Student: The target is an ArsR family transcriptional regulator from a Thermoprotei archaeon, or possibly one domain of it: MVKIVQLCMIITELLEKRHGIMREEEIISYLKNIYGNISLSEFKRALITLELRGIIYVEWFKKGSKIIRLRRAK

The starting design is a 90-residue minibinder: SEDENRVLDAILELSYLIRMLEAGRRSAAEVAAALRRMAEDLKKMGSRRPDLFAEQLEQAAEMVDSGEIELLKAQVRSYIEYAEQQSEGQ

How does it sit?

Tutor: Every structure and outcome here is computed; none is measured. The binder's first helix lays Leu8, Leu12 and Tyr16 across a target surface that includes Ile48, Val58 and Trp60. Its Glu4, Asp9 and Arg19 form salt bridges, and helix 4 rests against the target's Arg45, Ile48 and Leu52.

Student: What does changing the binder's Asp51 to Glu do?

Tutor: Predicted affinity is about the same. Neither acid makes a lasting target contact from this helix 3 position.

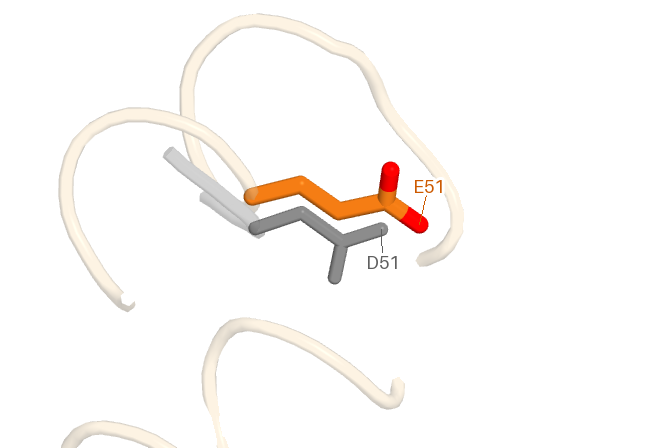
Asp51 to Glu, with the old side chain gray and the new orange; target residues, otherwise blue, are too distant to appear. Only one of the repeated predictions is pictured each time, with dashes for its possible hydrogen bonds; some don't hold up in repeat predictions, and the text doesn't count them.

Student: And Arg77 to Lys?

Tutor: Predicted binding holds level. In helix 4, arginine only grazes the target's Leu52, so lysine gives up little.

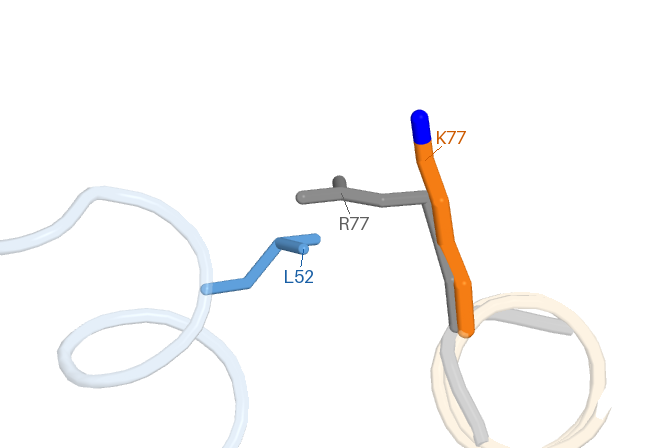
Arg77 to Lys, beside target Leu52.

Student: What about Arg19 to Leu with Ala83 to Arg?

Tutor: This variant is predicted to bind far more weakly, and its placement is uncertain. Leucine cannot reproduce Arg19's salt bridge to target Glu51 or offer a side-chain hydrogen bond to Val58's backbone. Meanwhile, Arg83 would put positive charge beside target Arg45. Either could be responsible.

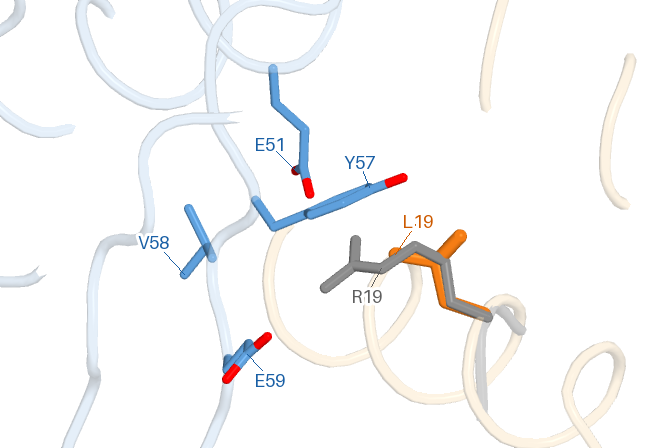
Arg19 to Leu, overlaid on the earlier pose, with target Glu51, Tyr57, Val58 and Glu59.

Student: Leu8 to Ile with Arg19 to Asn?

Tutor: Predicted affinity decreases sharply, leaving no reliable pose. Leu8 nestles among the target's Ser41, Lys44, Arg45 and Ile48, where isoleucine's earlier branching may fit poorly. Short, neutral asparagine would also forfeit Arg19's salt bridge.

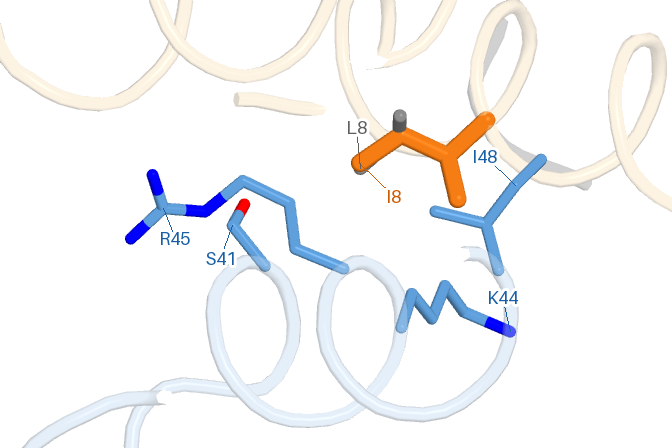
Leu8 to Ile, among target Ser41, Lys44, Arg45 and Ile48.

Student: How does Asn5 to Trp fare?

Tutor: It is predicted to bind about as tightly. This helix 1 position trades a hydrogen bond to target Ser41's backbone for broader packing on Leu40, Ser41 and Lys44, while binder Ser1 gains a hydrogen bond to Ser41. These changes may balance.

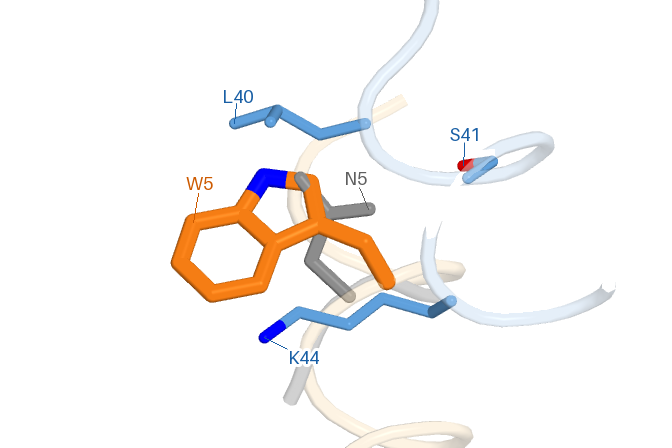
Asn5 to Trp, beside target Leu40, Ser41 and Lys44.

Student: Gln86 to Ala?

Tutor: Predicted affinity hardly moves. Either helix 4 residue merely brushes target Arg45, and a new contact between binder Asp9 and target Trp60 brings no evident benefit.

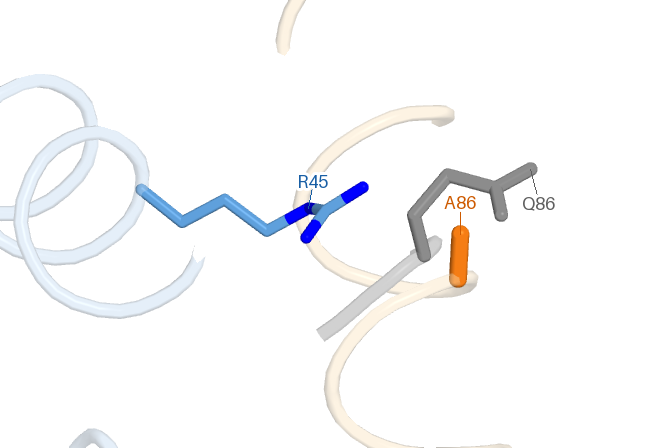
Gln86 to Ala, near target Arg45.

Student: And Gln86 to Val with Ser87 to Ala?

Tutor: Again, predicted binding is similar. Position 86 stays peripheral, and Ala87 loses most of serine's packing on target Arg45, suggesting that contact is dispensable.

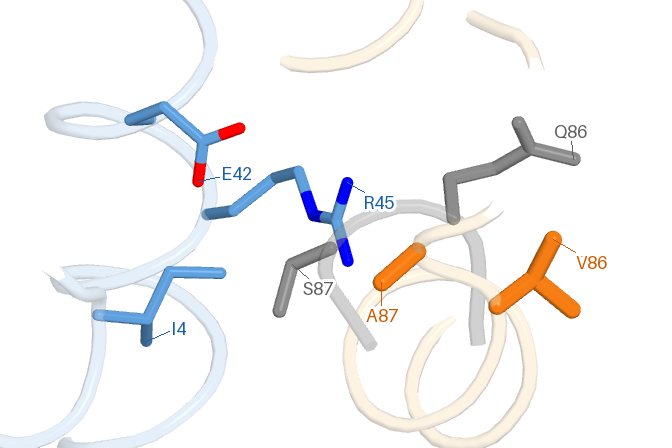
Gln86 to Val and Ser87 to Ala, with target Ile4, Glu42 and Arg45.

Student: What about Leu8 to Ala with Ile80 to Glu?

Tutor: Much weaker binding is predicted, with no dependable placement. Alanine removes most of Leu8's packing surface, while glutamate puts a charge where Ile80 meets the target's hydrophobic Ile48 and Leu52. Both are plausible costs.

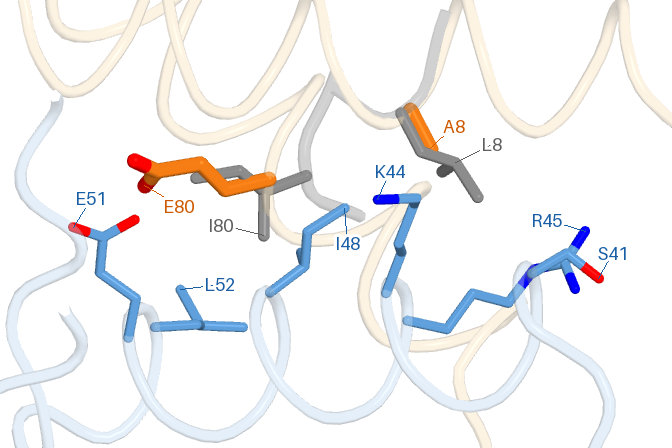
Leu8 to Ala and Ile80 to Glu, overlaid on the earlier pose, with target residues including Lys44, Ile48 and Leu52.

Student: Gln56 to Arg?

Tutor: Predicted affinity is essentially unchanged. This helix 3 position has no consistent target contact before or after.

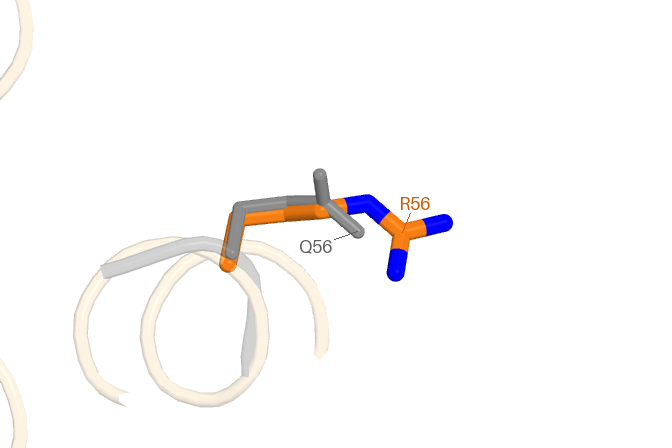
Gln56 to Arg, with no target residue near enough to show.

Student: Glu4 to Gln with Asp9 to Tyr?

Tutor: Predicted affinity decreases greatly, and the pose becomes unreliable. Glu4 pairs with target Arg45, and Asp9 with target Lys44 and Lys66. Neutral replacements cannot keep those salt bridges, which probably explains the loss.

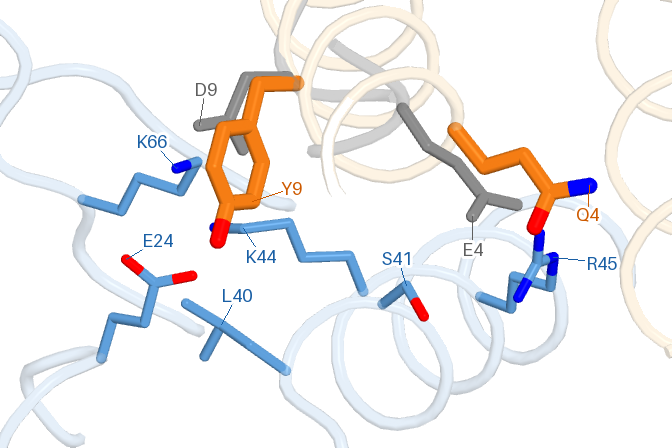
Glu4 to Gln and Asp9 to Tyr, overlaid on the earlier pose, with target residues including Lys44, Arg45 and Lys66.

Student: Still from the starting design, what about Arg37 to Glu with Ile80 to Arg?

Tutor: This variant is predicted to bind far more tightly and becomes the best design so far. Arg37 has no stable target contact, but Glu37 and its helix 2 neighbor Asp41 both pair with target Lys63. Arg80 preserves packing on target Ile48 and Leu52, presumably through its long hydrocarbon stem, and binder Glu84 gains a salt bridge to target Arg53. Both substitutions carry forward, though their contributions cannot be separated.

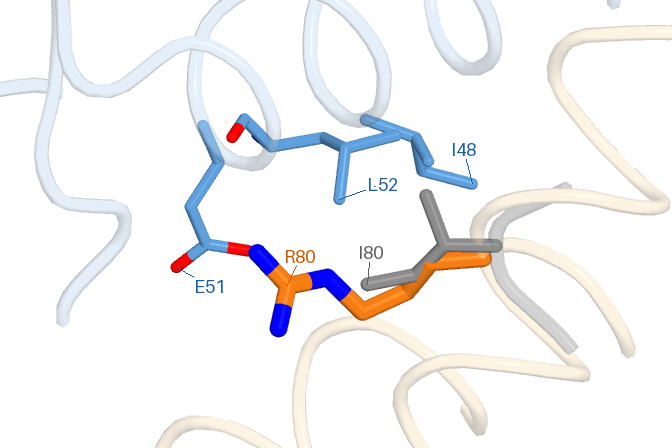
Ile80 to Arg, with target Ile48, Glu51 and Leu52.

Student: From there, Glu4 to Asn with Glu37 to Leu?

Tutor: Predicted affinity decreases. Asn4 loses the salt bridge to target Arg45, and both helix 2 bridges to target Lys63 disappear. That suggests acids suit these basic patches, without showing which matters more.

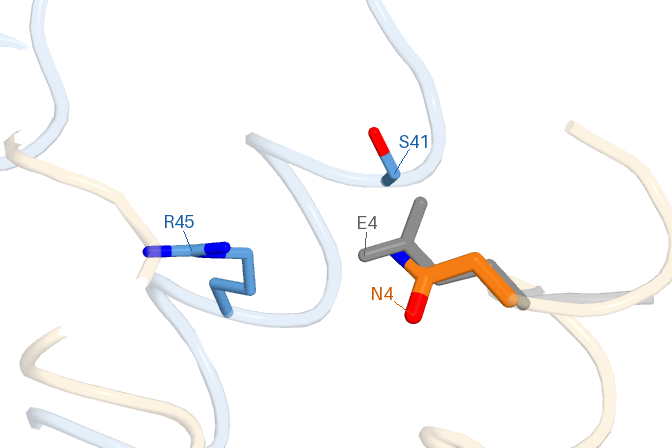
Glu4 to Asn, beside target Ser41 and Arg45.

Student: Glu4 to Asp with Ser87 to Gln?

Tutor: Predicted binding stays comparable, so neither is kept. Both new residues only skim the target, and the bridge to its Arg45 goes. New contacts from binder Arg77 to target Leu52 and binder Gln86 to target Arg45 may compensate, so that bridge seems not to be essential.

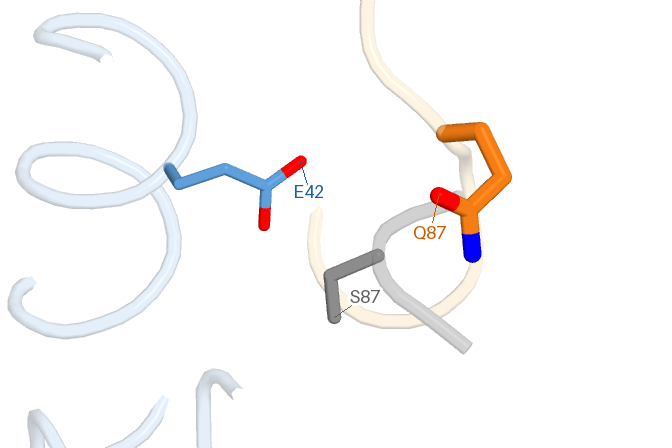
Ser87 to Gln near target Glu42, with the old binder overlaid on the new pose.

Student: Leu8 to Ile with Leu12 to Ala?

Tutor: The pair is predicted to bind much more weakly, without a trustworthy pose. Leu12 covers the target's Leu47, Ile48, Val58 and Trp60, a patch alanine is probably too small to fill. Ile8 may contribute, but it has not appeared alone.

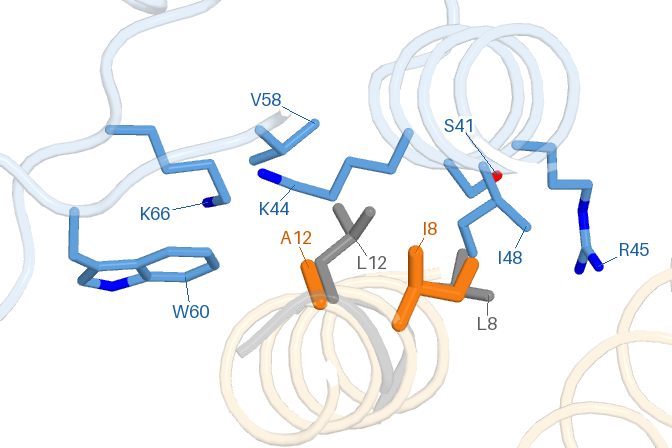
Leu8 to Ile and Leu12 to Ala, overlaid on the earlier pose, with target residues including Ile48, Val58 and Trp60.

Student: What does Ser15 to His do?

Tutor: Predicted affinity increases, and His15 joins the best design so far. Serine scarcely reaches target Glu51 from helix 1, whereas the larger, polar histidine rests against it, plausibly filling spare room. Binder Gln86 also gains packing on target Arg45.

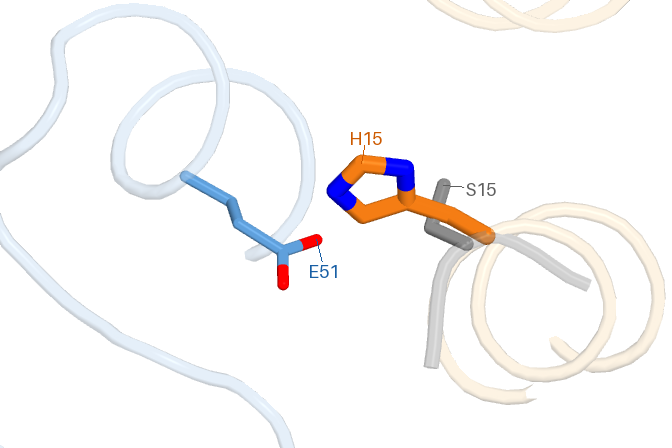
Ser15 to His, beside target Glu51.

Student: Tyr82 to Glu with Glu84 to Leu?

Tutor: Tighter binding is predicted, so both helix 4 substitutions stay. Position 84 exchanges contact with target Leu52 and a salt bridge to Arg53 for packing on Arg45 and Ile48. Hydrophobic coverage may be worth more here, although Glu82, which like tyrosine makes no lasting target contact, could help indirectly.

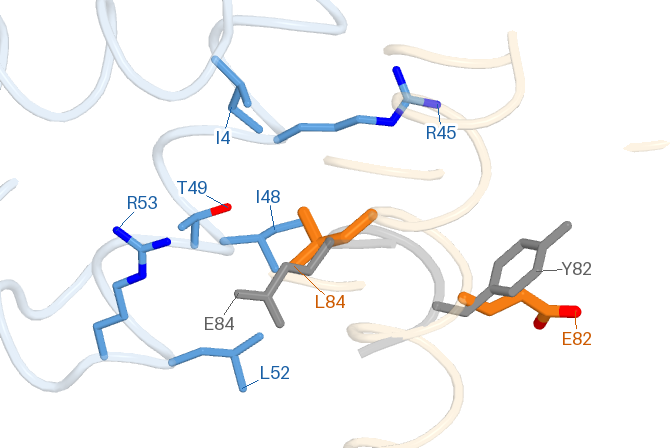
Tyr82 to Glu and Glu84 to Leu, with target residues including Arg45, Ile48, Leu52 and Arg53.

Student: Glu4 to Lys with Ala83 to Phe?

Tutor: Predicted affinity decreases steeply. Lys4 puts a like charge beside target Arg45 in place of a salt bridge, and Phe83 loses alanine's backbone hydrogen bond to that same arginine. Repulsion and bulk may both hurt.

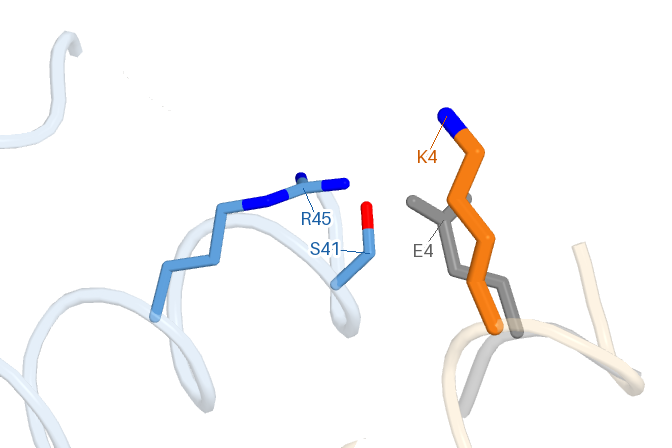
Glu4 to Lys, beside target Ser41 and Arg45.

Student: Tyr16 to His with Leu84 to Glu?

Tutor: This variant is predicted to bind more weakly. His16 still lies against target Glu59 and Trp60 but loses the hydrogen bond to Trp60's backbone. Glu84 regains target Arg53 at the expense of leucine's packing, and binder Arg80 loses a salt bridge it has by now formed with target Glu51. Any of these could matter.

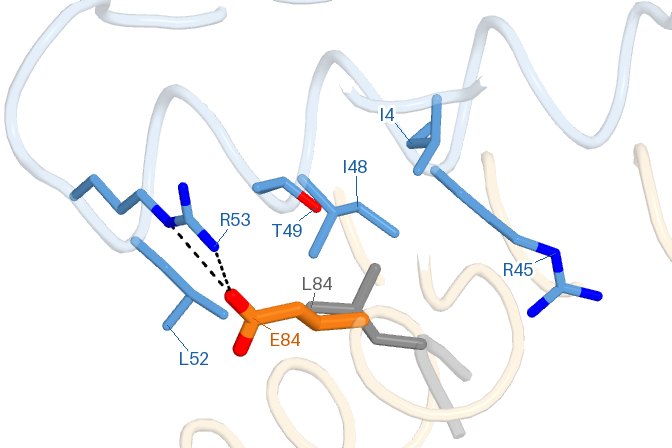
Leu84 to Glu, with target residues including Arg45, Ile48, Thr49, Leu52 and Arg53.

Student: Which design is best overall?

Tutor: The one carrying Arg37 to Glu, Ile80 to Arg, Ser15 to His, Tyr82 to Glu and Glu84 to Leu. Its interface is confidently modelled, and it is predicted to bind far more tightly than the start: SEDENRVLDAILELHYLIRMLEAGRRSAAEVAAALREMAEDLKKMGSRRPDLFAEQLEQAAEMVDSGEIELLKAQVRSYREEALQQSEGQ

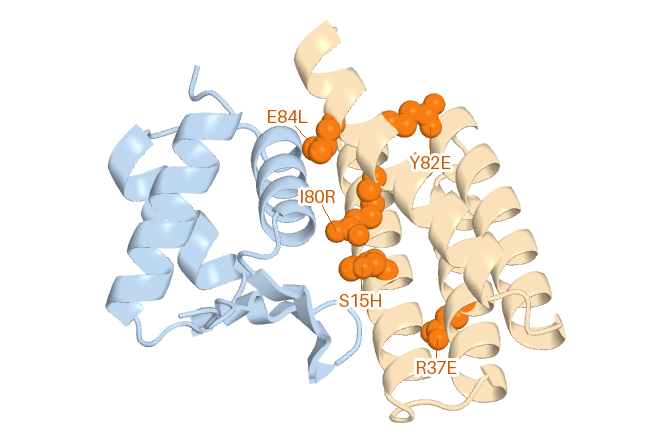
The final complex, with the target pale blue, the binder pale orange and side chains that differ from the start as orange spheres.

Student: So what does this target want from a binder?

Tutor: The predictions favor a hydrophobic center with matched charges around it, though most evidence comes from paired substitutions. On helix 1, that means leucines at 8 and 12 around target Ile48, Tyr16 against target Trp60, and His15 against target Glu51, the one gain traced to a single substitution. On helix 4, they favor Arg80 and Leu84 covering target Ile48, with a small residue at 83.

Around that center, they favor acids at binder positions 4, 9, 37 and 41, facing the target's Arg45, Lys44, Lys66 and Lys63. Binder Arg19 appears worth keeping, although it finally just rests on target Tyr57. They disfavor shrinking the central leucines, removing several interface acids together, and bringing positive charge or bulk toward target Arg45 from binder positions 4 and 83.